# Mutating a minibinder against nascent polypeptide-associated complex protein

The target was the nascent polypeptide-associated complex protein from Thermoprotei, or possibly one domain of it. Its binding site comprised an N-terminal loop, a helix bearing methionines and charged residues, and several neighboring strands.

Target sequence: MMRLNREQRRMLERMGLVFKPIEGVQEVQIKLAGKTIIIRSPEVQVLEIKGGGKIYYVTGVEEEVPGEQQPQQLEISQEDIDLVVLRTGASPEEAKRALIESGGDIAKAILSLSQRKR

Starting minibinder, with 89 residues in three helices: SPEEDAEALRQFFRQILDVIRNHQEALKANPPGSEEARRRLVNVVRKVLAAAEREHRLYVREGGDTEEGRLTIEVLEEFIDGLREILAN

A model of the two together, with the target as the first chain:
């Protein structure tokens, strides 16, 4: 374990360098066109450079998944769309849009559409 | 001890150089679409180099009379050499 004394830390701060771990990282995702790389329980360290940005060093076992495949909280069923249409009189397209904007919450989607009409 | 303190600083700088070298190699291995990222890395390394050279001048002027100062100067010179090698490649 590297332990720098106070004078050394002050020197590094004057240089704009901070190299420290980021604790408690559960995962790192790298989202690419067509795939996502997931690194679970990684060790993450960051080098902060004043005026220049940050460099992240990530160590761990990676897993590759095609595209974005995680369950969608915004997964909208036809049954949900039909219910919003029934309750509001909106078109299926308007109902779907309202459900997406409401995070899949049928009651919130209905309320939103009802307020617009009046 | 001065020697232990200097070794800790040397290891810290070597870790920084290793991170930058690994990033540089990754960018070279994937040239398409990485030109701006390579330019950003060069700019960051140049800023760090300028700061390290400033610290080196301060320690040479003010710290050369002590063992701690002389060791710090040596460690800074090693770091500066590493940064210059990165910019040359």
């Amino acid at each position: 374990m590297m332990r720098l004394n106070r004078e050394q830390r002050r020197m590094l701060e004057r240089m704009g360098l901070v190299f420290k771990p980021i604790e408690g990282v559960q995962e790192v995702q790298i989202k690419l066109a067509g795939k996502t790389i997931i690194i679970r329980s990684p060790e993450v360290q960051v080098l902060e450079i004043k005026g220049g940005g940050k460099i992240y060093y990530v160590t761990g076992v990676e897993e590759e998944v095609p595209g974005e495949q995680q369950p969608q909280q915004l997964e909208i069923s036809q049954e949900d769309i039909d219910l919003v249409v029934l309750r509001t009189g909106a078109s299926p397209e308007e109902a779907k849009r309202a459900l997406i904007e409401s995070g899949g919450d049928i009651a919130k989607a209905i309320l939103s559409l009802s307020q617009r009409k009046r | 001890s001065p020697e232990e303190d200097a070794e800790a600083l040397r290891q810290f700088f070597r870790q920084i150089l290793d991170v930058i070298r690994n990033h540089q190699e990754a960018l070279k291995a994937n040239p398409p679409g990485s030109e701006e990222a390579r330019r950003r890395l060069v700019n960051v390394v140049r800023k760090v180099l300028a700061a390290a050279e400033r610290e080196h001048r301060l320690y040479v002027r003010e710290g050369g009379d002590t063992e701690e100062g002389r060791l710090t100067i040596e460690v800074l010179e090693e770091f500066i050499d590493g940064l210059r090698e990165i910019l040359a490649n």

All structures and binding effects described here were predicted, and none was measured. Each mutant was built from, and compared with, the best design so far, called the parent sequence.

## The N-terminal loop and the strands

The first mutant carried D5E, A8E, K47E and V48T, and predicted binding was essentially unchanged. Binder E5 kept the aspartate's hydrogen bonds to target N5 and Q8, while T48 settled against target L17. These adjustments brought no net benefit, and the starting design remained the parent sequence.

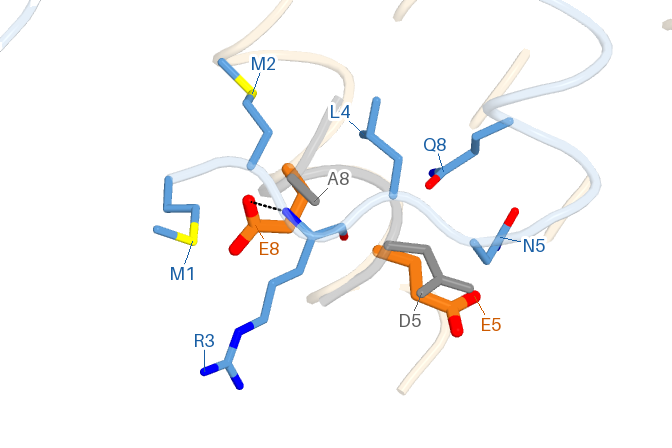
D5E and A8E near target M2, R3, L4, N5 and Q8, with old side chains in gray, new ones in orange and target residues in blue. Dashes in these pictures mark polar contacts in a single prediction; the text counts only contacts that most of the models share.

Combining A8G, F12M, A52L and Y59L also had a neutral predicted effect, so the parent sequence stood. Binder M12 lacked the phenylalanine's contact with target L4, and L59 fell short of target M11. New packing between binder L52 and target M15 may have offset those losses.

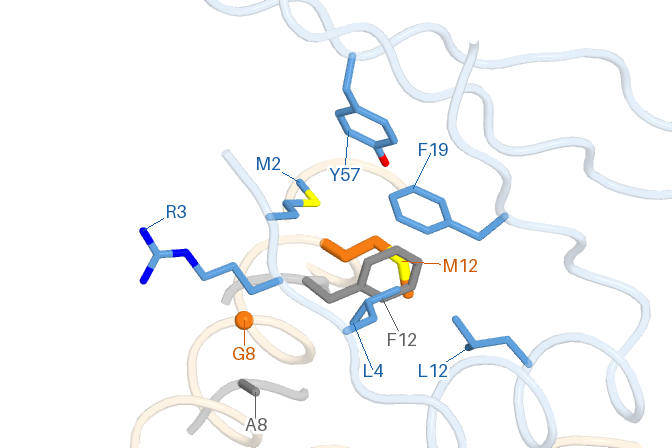
F12M and A8G beside target M2, L4, L12 and F19.

With H23A, V44M, K47L and L58K, predicted binding was much stronger. Where binder V44 had met target I49 and G52, the longer, flexible methionine lay across target L47, I49, K54 and I55. The binder's new L47 also packed against target I49. Binder A23 made no steady contact, and K58 lay against target R14 despite their like charges. Better coverage of the hydrophobic strands was the likeliest explanation, although no mutation was tested alone. This mutant became the parent sequence.

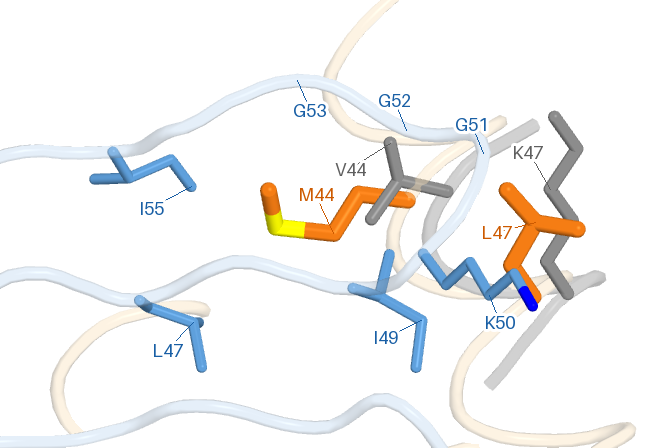
V44M and K47L with target L47, I49, G52 and I55.

## The target helix and the adjoining hydrophobic surface

F13N, V19W, I20F and E55S made the design far less likely to bind, by the model. The mutant could not be placed reliably on the target, so its contacts were unknown. In the parent sequence, E55 had formed a salt bridge with target R14, which serine could not supply, and F13 had covered target L12. The bulky rings at binder positions 19 and 20 may also have crowded the strands.

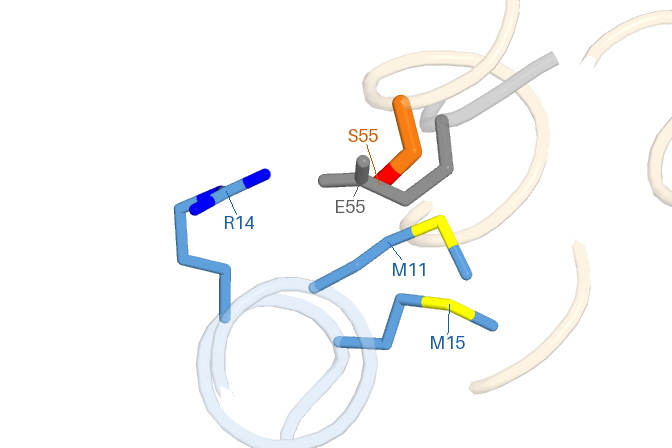
E55S with target M11, R14 and M15.

The predicted effect of Q11Y, Q15V, I16L and F79Y was negative. Binder positions 15, 16 and 19 all lost their packing against target F19. Binder V15 reached target Y57 and Y79 reached target M15, but these gains apparently did not make up for the poorer coverage of that aromatic ring.

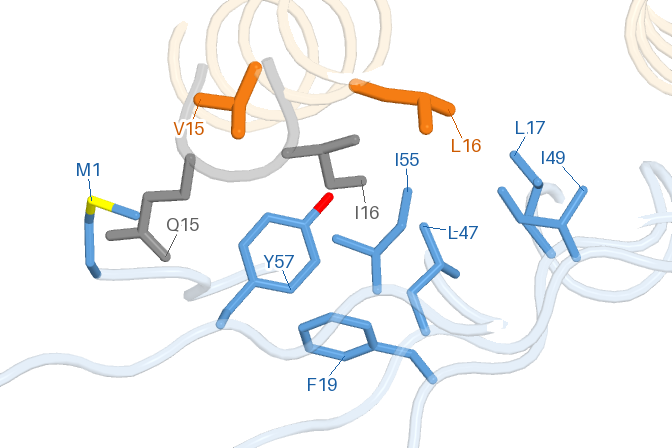
I16L and Q15V among target L17, F19, L47 and Y57.

A6L, V48I, A51L and Y59L produced a poorer predicted binder. Binder I48 added a contact with target L17, and L51 stayed on target M15. Elsewhere, however, binder L9 drew away from target L4 and Q8, and Q15 from target F19. Extra bulk on the binder's second helix may have shifted how the first one sat.

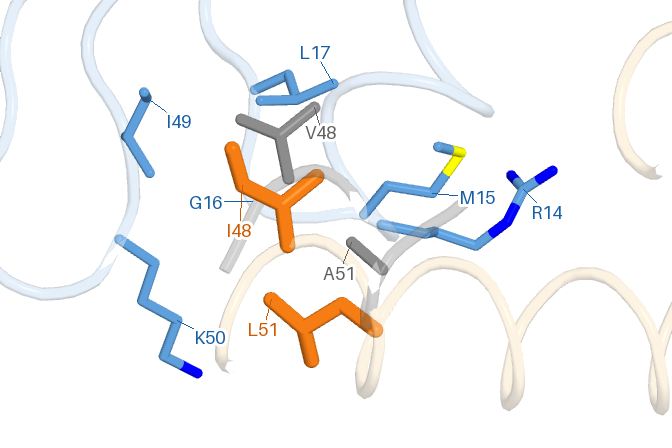
A51L and V48I near target M15, L17 and I49.

After L47K and E68Q, predicted binding stayed about level, and neither mutation was kept. Binder K47 still rested on target I49, as lysine's long hydrocarbon stem allows, while Q68 only grazed the target. Since restoring this lysine seemed to cost little, K47L was probably not the main source of the earlier gain.

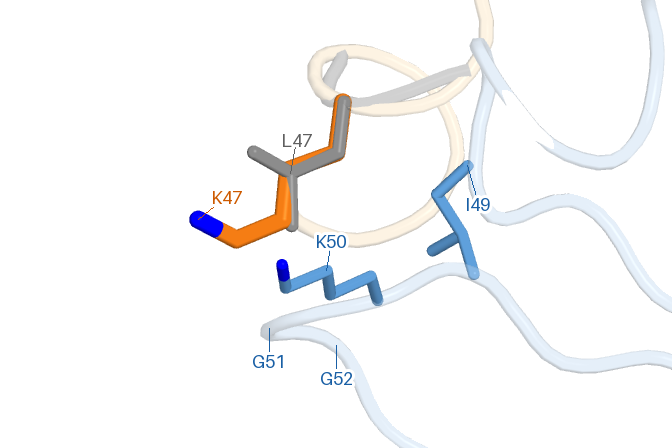
L47K beside target I49, K50, G51 and G52.

The pair L41R and Y59W weakened predicted binding. Binder W59 packed against target M11 more fully than tyrosine had, and R41 found no lasting partner. Binder L9 again left target L4 and Q8, and Q15 left target F19, suggesting that a local gain had disturbed the wider fit.

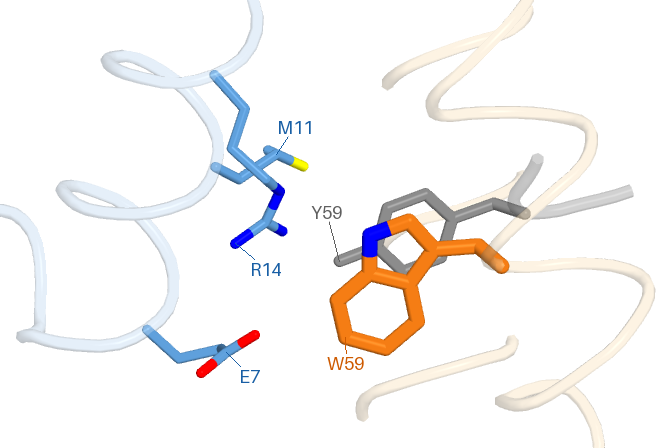
Y59W with target E7, M11 and R14.

A mutant bearing E7Y, L9M, E55V and L76M was less likely to bind, by the model. Binder V55 preserved the packing on target M11, R14 and M15 but had no charge for the salt bridge. Binder Y7 lost target M2, and M9 lost target L4. Together these losses plausibly outweighed the new reach of binder M76 to target M15.

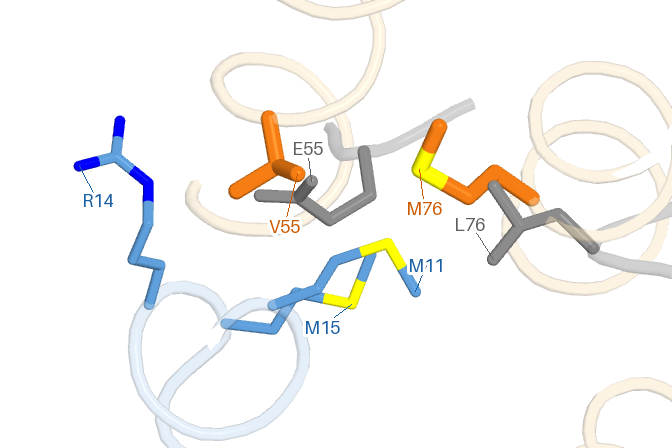
E55V and L76M alongside target M11, R14 and M15.

For F12M with I16L, the predicted effect was negative. Binder M12 gave up target L4, and L16 gave up target F19, as did binder Q15 and V19. F12M had earlier appeared in a neutral mutant, whereas both mutants with I16L fared worse. That hinted, without proof, that isoleucine's branching suited position 16 better than leucine's.

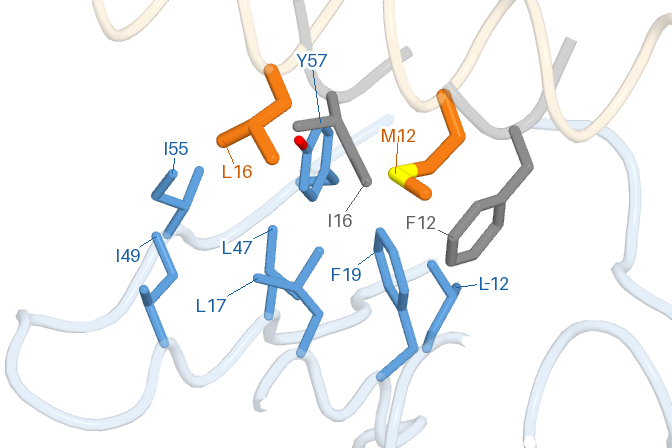
F12M and I16L among target L12, L17, F19 and L47.

L9I and E55I together gave much weaker predicted binding. Binder I9 exchanged target M11 for L12, while I55 retained only target M15, losing M11 and the salt bridge to R14. Isoleucine branches close to the backbone, and at these positions its shape may have been a poor match for the target helix.

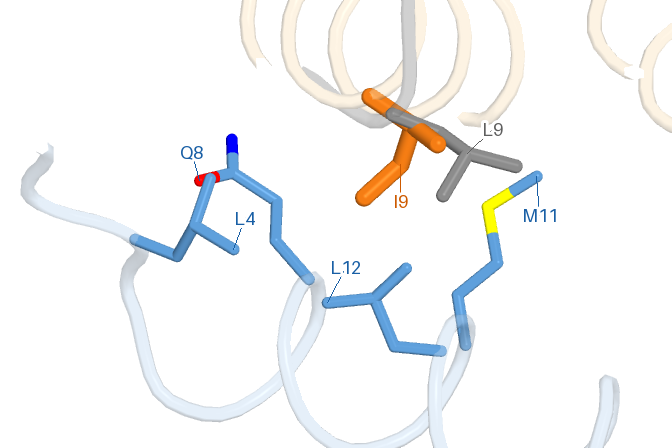
L9I near target L4, Q8, M11 and L12, with the old binder overlaid on the new pose.

The combination of A8K, L9M, L47R and E55D yielded a far poorer predicted binder. Binder D55 kept the salt bridge to target R14 but lost glutamate's packing along the helix, suggesting that length mattered as well as charge. The cause could have been shared, since binder K8, M9 and R47 also shed packing, including that on target M2, M11 and I49, respectively.

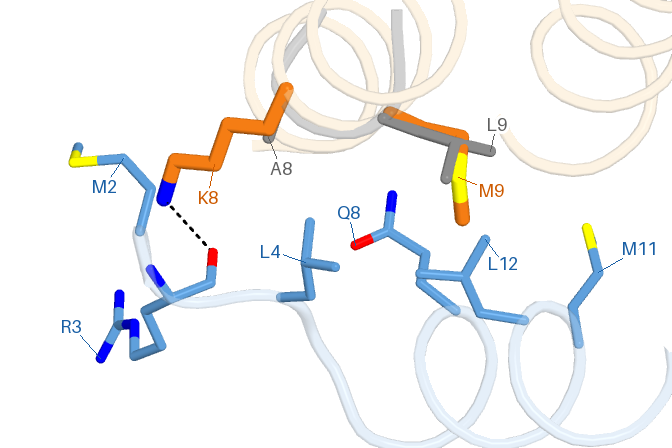
L9M and A8K with target M2, L4, Q8 and M11.

When F13I, I20L, L41M and Y59R were introduced, predicted binding weakened. Binder R59 formed a salt bridge with target E7 but also approached the positive charge of target R14. Meanwhile, binder I13 no longer reached target L12, and I16 slipped off target L17 and F19. The new ion pair seemed insufficient to repay the repulsion and lost packing.

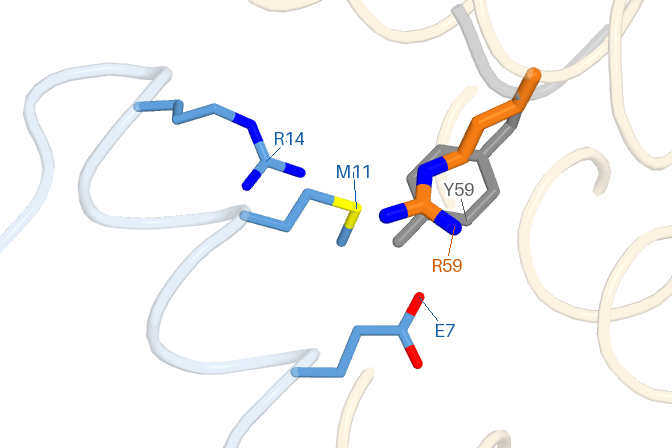
Y59R beside target E7, M11 and R14.

## The surface around target F19

L9F and I16F had a negative predicted effect. Binder F16 lay toward target L47, I49 and I55, leaving L17 and F19, while binder F9 traded target L4 for L12. The larger rings thus appeared to relocate the packing without improving it.

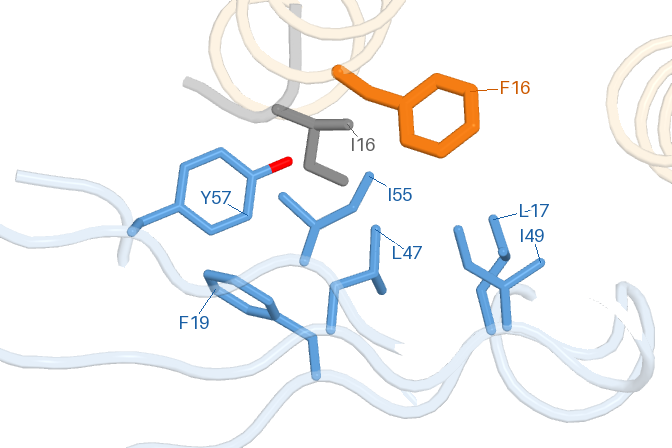
I16F among target L17, F19, L47, I49 and I55.

F12Y and D18H made the design more likely to bind, by the model. Binder Y12 preserved the ring's packing on target L4, L12 and F19, and added a hydrogen bond to the backbone of target F19. Tyrosine's hydroxyl can supply such a bond with little change in shape. Binder H18 only brushed target Y57, so F12Y was the more probable contributor, though it was not isolated. Both mutations passed into the parent sequence.

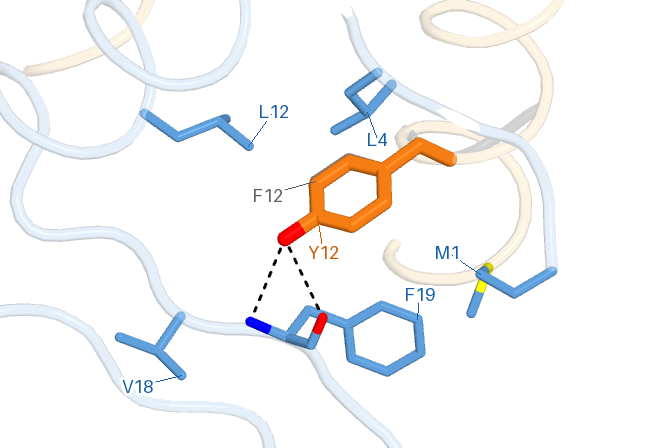
F12Y with target L4, L12, V18 and F19.

With Q15A and I16V, predicted binding was far weaker. Binder A15 scarcely reached target F19, and V16 kept that contact but lost target L17 and L47. Shortening both side chains probably left this surface underpacked, despite a new hydrogen bond from binder Y12 to the backbone of target L17.

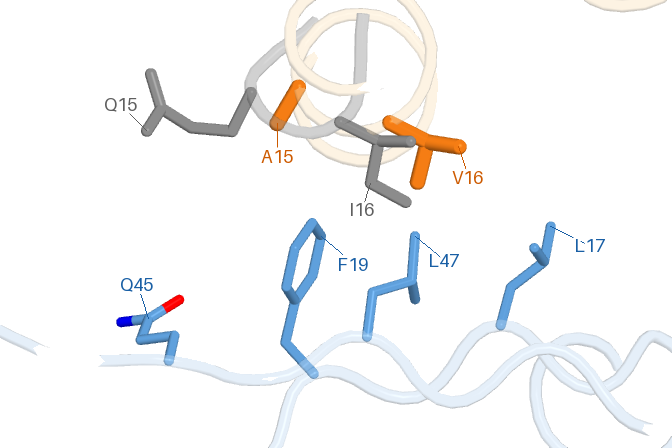
I16V and Q15A near target L17, F19, Q45 and L47.

## The whole interface

The best design carried F12Y, D18H, H23A, V44M, K47L and L58K. It was a far better predicted binder than the starting design, and its interface was modelled with confidence.

Final sequence: SPEEDAEALRQYFRQILHVIRNAQEALKANPPGSEEARRRLVNMVRLVLAAAEREHRKYVREGGDTEEGRLTIEVLEEFIDGLREILAN

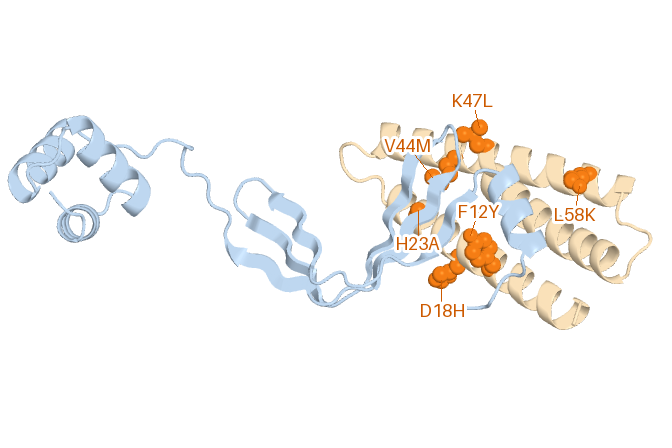
The final complex, with the target in pale blue, the binder in pale orange and side chains that differ from the start as orange spheres.

The predictions favored closely fitted hydrophobic packing supported by well-placed polar groups, although every preference was inferred from combined mutations. On the binder's first helix, they favored leucine at 9 against target L4, Q8 and M11, tyrosine at 12 for packing and a backbone hydrogen bond, and phenylalanine at 13 over target L12. Glutamine at 15 and isoleucine at 16 best covered the surface around target F19.

On the second helix, they favored a long hydrophobic side chain such as methionine at 44 across the target strands, and glutamate at 55 to pair with target R14 while packing on M11 and M15. Binder position 47 accepted leucine or lysine. The changes to avoid, by these predictions, were shrinking or reshaping binder I16, removing the charge or length of E55, and adding bulk that gained a local contact while loosening the first helix's hold on the target.